# A nanobody against a Streptomyces DUF4158 protein

The site on this DUF4158 domain-containing protein, from an unclassified Streptomyces, poses a problem of mixed chemistry. Hydrophobic side chains on its helices and loops lie among charged and amide groups, so a binder must cover the former without stranding the latter. All structures here are predictions, and every effect on binding is computed from them rather than measured.

Target sequence: MARTPLDELVEHWTLLKDEQALVSGKRGVTRLGFAVLLKFYTQYGRFPRNRAQLPGEAVEFVARQVQVPASELESYDWTGRTAEALVQRAMRSRPRKVRTRKGGPVPPPTRCR

Starting nanobody: QVQLQESGGGLVQPGGSLRLSCAASGSISNILNFGWYRQAPGKQRELVAAINTNGPAVYADSVKGRFTISRDNAKNTVYLQMNSLKPEDTAVYYCTAEGYGTYRKYWGQGTQVTVSS

Predicted structure:
């Protein structure tokens, strides 16, 4: 199984402050499932077709951030249109700047900006 | 703007320990992640550890079990405790911070760590 490089894991699978707010009202497997779908959708512009498309390290990293064991995802309904609709609605309400895929220039060893 | 100031680097023998510190100042209320990168001469920079607002830490395989990243939110300071140091850990270590809302990554000046007999 291919592993997500550590740099990409942190860049793409860290819950941002507004994303933490979006998940804060959810509990258990729903919280974890929503968070995973949100980050996947933010990264790829689509939803996963199956669980194999979710890197295990990414799921574990998100699970620790929301304090829900990754094993809870075995009971999550990945095919539910309601979950996808909720993620898409949440994405429409986000500031445009938060949707930028990459940050600014990578400066070292030269001057940082 | 966020400013990062590293300290704690130096020369140490193999098997020894060092504790790096990185104090953040400026517009720091929106920092989401701190990280430590390192760059050895002639090599690409690599992320060795990162810690986010909720406290989970992640590590490169080459340092797992030996390095520990932590943060003190009251002091806006992040630490890297480096134990069981090896010559391969010799590098310039850079502190980084990622801010919410701008997706900007801020970099410190770097601190040299040298592991040698």
């Amino acid at each position: 199984m291919a592993r997500t490089p550590l740099d990409e894991l942190v860049e793409h699978w860290t819950l941002l402050k507004d994303e933490q707010a979006l998940v804060s009202g959810k509990r258990g497997v729903t919280r974890l499932g929503f968070a995973v779908l949100l980050k996947f959708y933010t990264q790829y512009g689509r939803f996963p077709r199956n669980r194999a498309q979710l890197p295990g390290e990414a799921v574990e990293f998100v699970a620790r951030q929301v304090q829900v064991p990754a094993s809870e995802l075995e009971s999550y309904d990945w095919t539910g249109r309601t979950a996808e609709a909720l993620v898409q609605r949440a994405m429409r309400s986000r500031p445009r700047k938060v949707r930028t895929r990459k940050g600014g220039p990578v400066p070292p060893p030269t001057r940082c900006r | 703007q966020v400013q990062l100031q590293e300290s704690g680097g130096g020369l140490v023998q193999p098997g020894g320990s060092l504790r790096l510190s990185c104090a953040a100042s400026g517009s720091i209320s929106n920092i989401l992640n701190f990280g430590w990168y390192r760059q050895a001469p002639g090599k690409q920079r690599e992320l060795v550890a990162a810690i986010n607002t909720n406290g989970p830490a992640v590590y490169a395989d080459s340092v797992k079990g030996r390095f520990t990243i932590s943060r003190d939110n009251a002091k806006n300071t992040v630490y890297l405790q480096m134990n069981s140091l090896k010559p391969e850990d010799t590098a310039v270590y850079y502190c980084t911070a990622e801010g919410y809302g701008t997706y900007r990554k801020y970099w410190g000046q770097g601190t040299q760590v040298t592991v040698s007999s």

Numbering is sequential along each chain, not by an antibody scheme. Initially, the binder's CDR1 lies against target T14 and L16, CDR2 against L6, F61, R64 and Q65, and CDR3 against L16, K17 and D18. Framework Y37 and L47 meet target L6 and D7. Each variant is built on and compared with the working design, the best so far.

## CDR3 and the neighboring loops

N52Q/K105Y is predicted to bind more weakly. Binder N52 originally rests against target Q65, while K105 only grazes D7 and R113. The variant has no reliable placement on the target, so neither the longer amide nor the lost charge can be singled out.

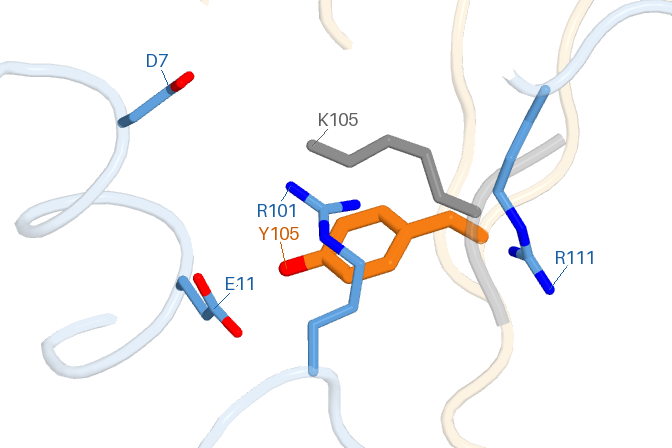
K105Y with target D7, E11, R101 and R111; in close-ups, old side chains are gray, new ones orange and target residues blue. Here and below, any dashes link polar atoms that lie close in one sampled model; the text follows the consensus of the predictions, so the two can differ.

Y59V/Y103S leaves predicted affinity essentially unchanged and is not kept. Binder position 59 skims target L6 with either side chain. The binder shifts, and S103 meets target R99 where the tyrosine lay on L16, suggesting that this aromatic contact is replaceable.

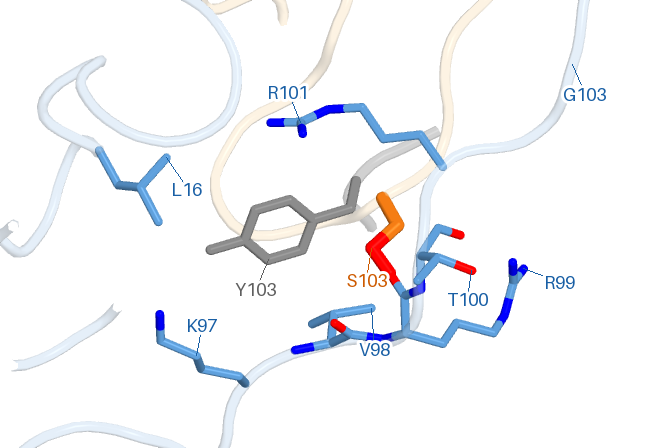
Y103S with target L16 and the K97–R101 stretch.

With N54I/Y100F/R104F, predicted affinity falls. Binder Y100 had packed against target L16 and K17 and hydrogen-bonded to the D18 backbone, whereas N54 brushed Q20 and Q65 and R104 had no stable partner. Phenylalanine lacks the hydroxyl, but with no dependable model of this complex, the cause stays open.

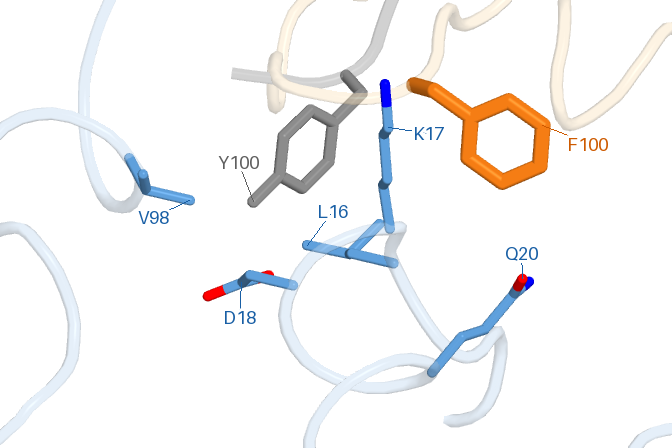
Y100F with target L16, K17, D18 and Q20.

L32F/P56R is computed to be unfavorable. Binder L32 had covered target T14 and L16, and P56 had rested on R64 and Q65. No convincing complex emerges. An arginine beside target R64 might be repelled, though the bulkier phenylalanine could also be responsible.

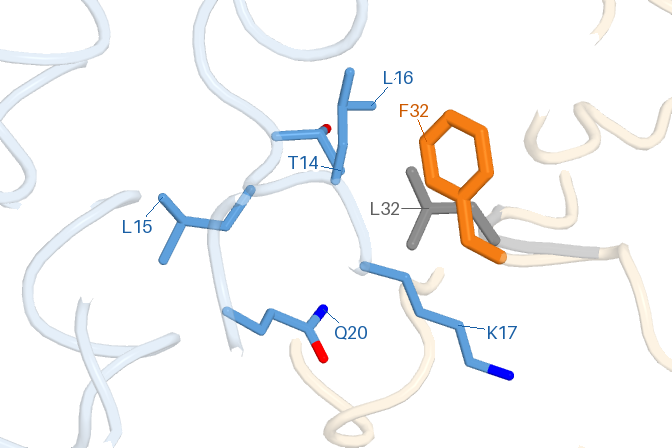
L32F laid onto the earlier design's pose, with target T14, L16 and K17.

I31V/T53D/Y100Q raises predicted affinity and becomes the working design. Binder T53 was only in slight contact with target Q20; D53 hydrogen-bonds to it, a natural pairing of carboxylate and amide. Q100 stays against target K17 but gives up the tyrosine's contacts with L16 and D18, and position 31 has no steady contact before or after. The new bond may explain the gain, although it is not tested alone.

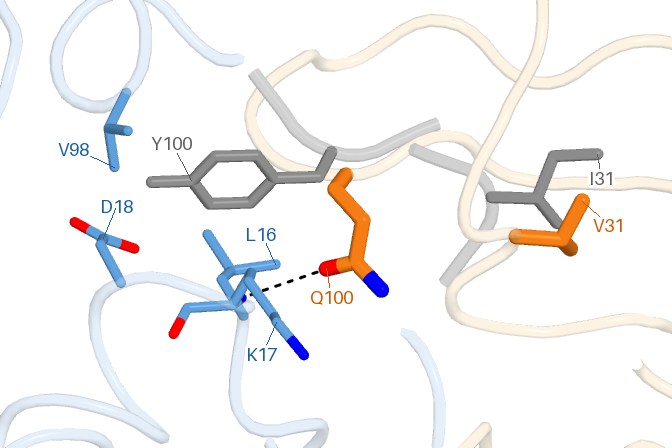
Y100Q and I31V with target L16, K17 and D18.

## Around the target's F61–Q65 helix

A57W is computed to be strongly unfavorable. Binder A57 hydrogen-bonds to target R64 through its backbone, and with tryptophan the nanobody finds no reliable pose. A backbone bond requires close approach, which a large indole plausibly obstructs.

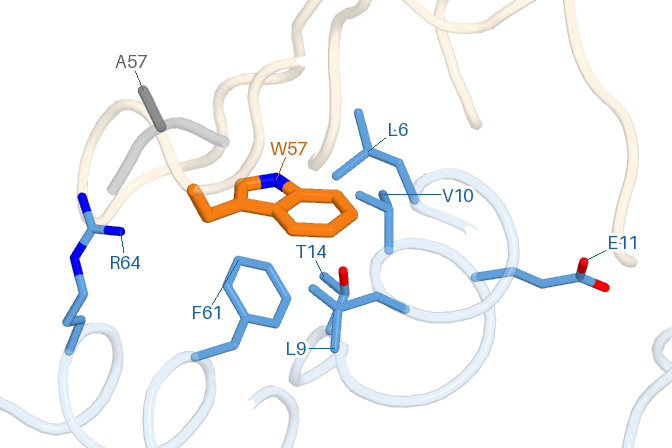
A57W laid onto the earlier design's pose, with target L6, V10, F61 and R64.

Predicted affinity drops with L32F/V58A/Y103N. Binder F32 contacts target L16 and K17 instead of T14 and L16, A58 keeps F61 but loses L6, and N103 loses the tyrosine's current packing on T100 and K102. In the shifted pose, binder N54 gains contact with target Q20, but N33 loses its hydrogen bond to T14, and binder D61 approaches the like-charged target E57. Any of these losses, or the repulsion, could contribute.

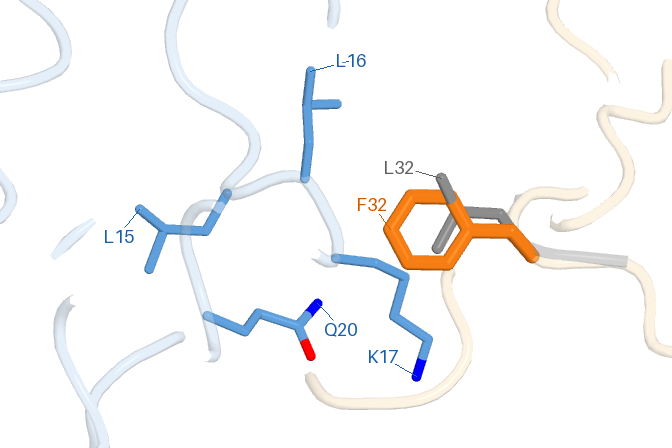
L32F with the old binder laid onto the new pose, beside target L15, L16, K17 and Q20.

N52Q alone is predicted to bind far more weakly. In the working design, binder N52 only lightly touches target T14 and Q65, yet one extra methylene leaves no trustworthy complex. The position may have little room for a longer side chain.

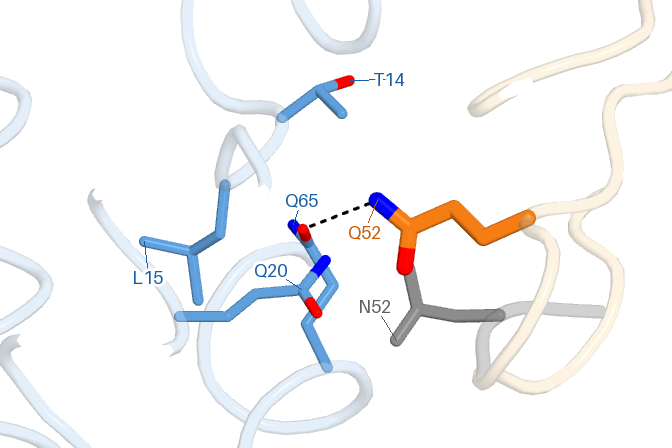
N52Q with target T14, L15, Q20 and Q65.

P56V sharply raises predicted affinity and is carried forward. Binder V56 retains proline's packing on target R64 and Q65 and also reaches F61. The branched hydrocarbon probably suits the aromatic ring and the aliphatic stems of its polar neighbors. Removing proline's backbone constraint may help too.

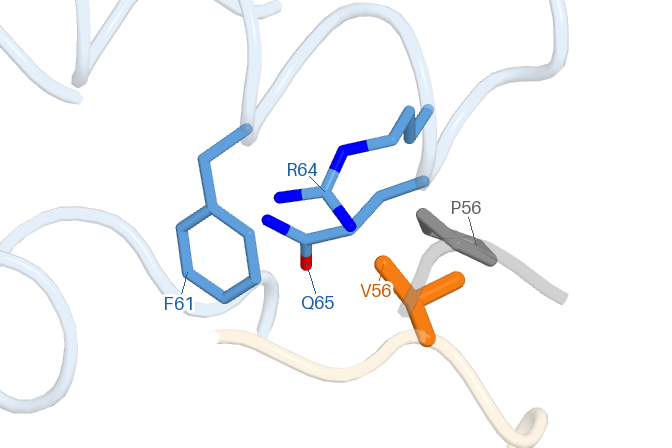
P56V with target F61, R64 and Q65.

V56Y is predicted to bind much more weakly. Tyrosine still contacts target F61 and R64 but loses Q65, and the binder moves, breaking the backbone hydrogen bond from its A57 to target R64. A new salt bridge between binder K105 and target E11 does not compensate. The ring seems too large for the space that valine fills.

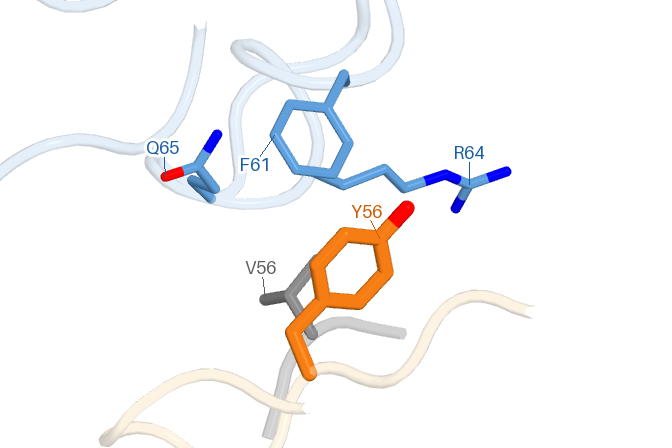
V56Y with target F61, R64 and Q65.

## CDR1 and CDR2 across the T14 loop and adjacent helices

N52S/G99L is computed to be unfavorable. Binder S52 still grazes target T14 but no longer Q65, position 99 has no steady contact either way, and the pose shifts. These small contact changes do not explain the result; replacing a flexible glycine might alter CDR3's shape.

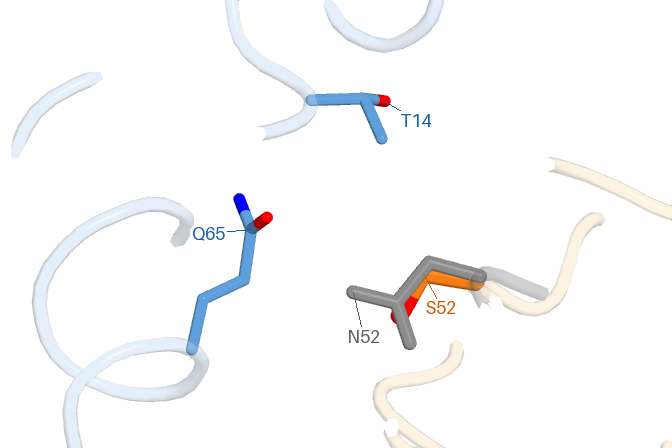
N52S with target T14 and Q65.

For L32V/Y59M/K105H, predicted affinity falls steeply. Binder L32 had packed on target T14, while Y59 and K105 made only glancing contact with L6 and V106, respectively. The shorter valine might lose T14, but the variant cannot be placed with confidence and the three effects are inseparable.

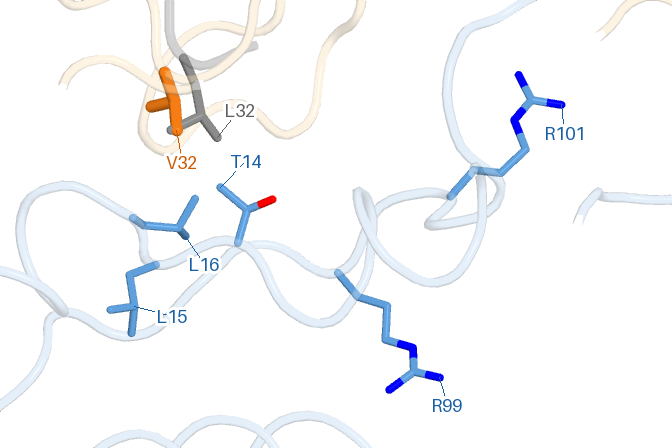
L32V with target T14, L15 and L16.

L32S/N52W/G99N is also computed to be highly unfavorable, and yields no credible pose. Serine removes most of the binder side chain that covered target T14, and G99 had no steady contact to lose. Tryptophan at binder 52, near target T14 and Q65, could crowd the interface as glutamine may have done.

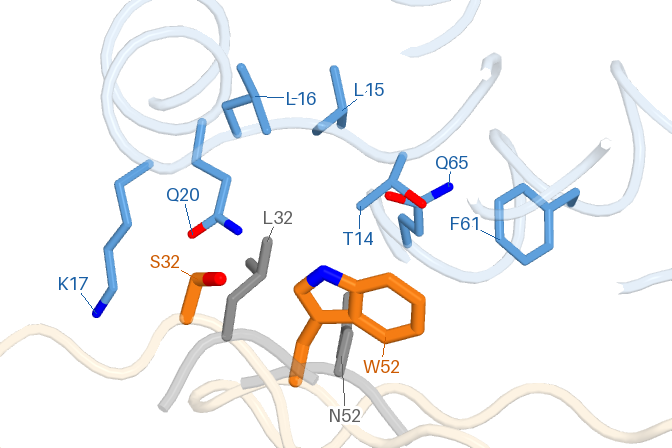
N52W and L32S with target T14, L16, F61 and Q65.

V58D causes a large fall in predicted affinity. Binder V58 sits against target L6 and F61, and the aspartate variant has no well-defined complex. Burying a carboxylate against these hydrophobic residues would probably strip away its water without supplying a polar partner.

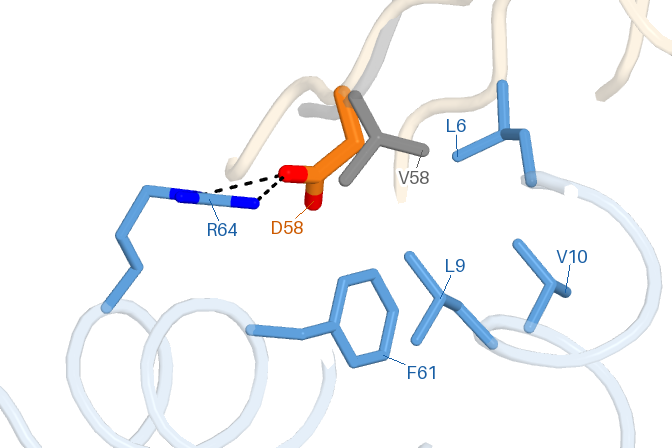
V58D with target L6, L9, V10, F61 and R64.

N52T/V58A is predicted to bind more tightly and becomes the working design. Where binder N52 skimmed target T14 and Q65, T52 packs on F61 and Q65. A58 keeps F61 and releases L6, and in the adjusted pose binder N54 hydrogen-bonds to the target Q65 backbone. Compact side chains may let CDR2 settle against the helix. V58A also appeared in an unfavorable combination, however, and neither substitution is isolated.

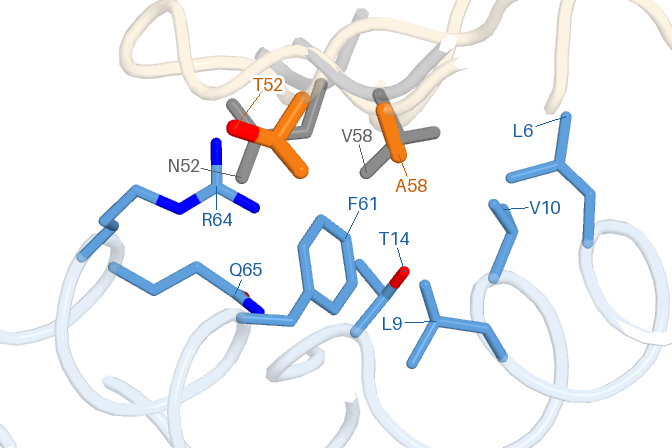
V58A and N52T with target L6, T14, F61 and Q65.

## The polar edge at Q65 and T14

N54I makes little difference to predicted affinity and is not adopted. Isoleucine trades the hydrogen bond to the target Q65 backbone for packing on that residue. As the pose shifts, binder D53 forms a salt bridge with target K17, and T52 loses Q65. The gains and losses appear to cancel.

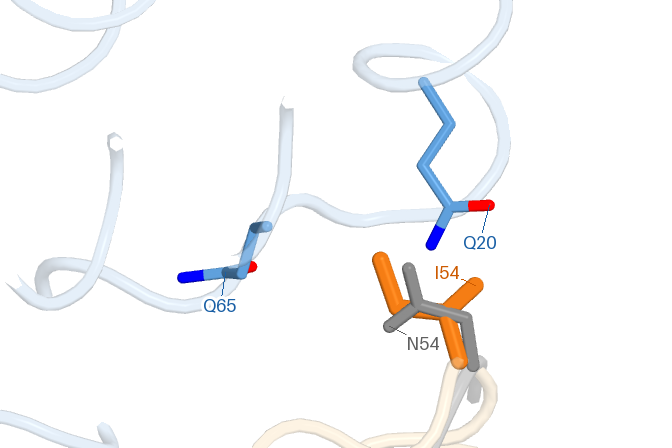
N54I with target Q20 and Q65.

N30S/N33Y/N54I is computed to be roughly neutral, so the working design stands. Binder Y33 packs on target V10 and T14 but lacks asparagine's hydrogen bond to T14, S30 newly grazes K17, and I54 repeats its exchange at Q65. The shifted binder gains contacts from L32 to target L16 and from Y103 to R101, plus the D53 salt bridge to K17, while T52 again loses Q65. Added packing brings no net predicted benefit here.

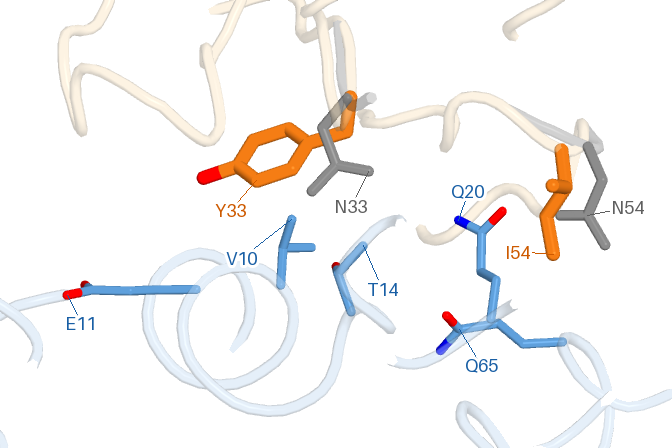
N33Y and N54I with target V10, T14, Q20 and Q65.

## What the site asks of a binder

The best design overall carries I31V/N52T/T53D/P56V/V58A/Y100Q. It has a confidently modelled interface and is predicted to bind far more tightly than the starting nanobody.

Final sequence: QVQLQESGGGLVQPGGSLRLSCAASGSISNVLNFGWYRQAPGKQRELVAAITDNGVAAYADSVKGRFTISRDNAKNTVYLQMNSLKPEDTAVYYCTAEGQGTYRKYWGQGTQVTVSS

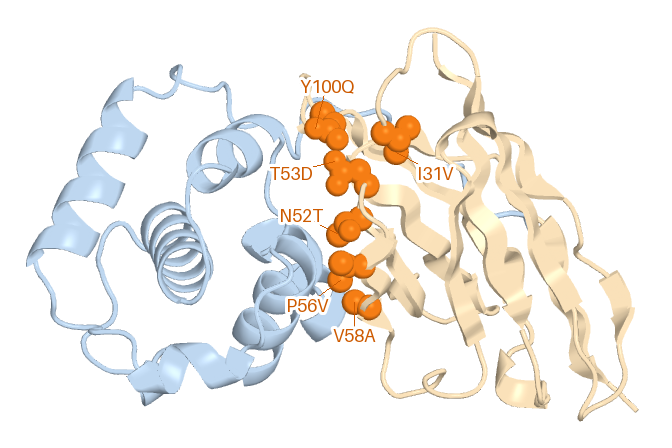
The whole final complex, with the target pale blue, the binder pale orange and side chains that differ from the start as orange spheres.

The predictions favor a compact CDR2 gathered around target F61, R64 and Q65. Valine at binder 56 has the clearest support. Threonine at 52 and alanine at 58 are favored as a pair, and a small residue at 57 appears to preserve the backbone bond to target R64.

Around this core, binder D53 hydrogen-bonds to target Q20, N54 to the Q65 backbone, N33 to T14 and Y37 to D7. Binder L47 covers target L6 and D7, A50 meets V10, and L32 rests on T14. Every variant replacing L32 is predicted to be weaker, though always with other substitutions present. Position 54 tolerates isoleucine, and the original CDR3 tyrosines seem replaceable in some combinations.

The predictions disfavor large aromatics at binder 56 or 57, a longer side chain at 52, and a negative charge at 58 against target L6 and F61. They favor close-fitting, modest side chains on the helix, with polar groups placed where the target offers a partner.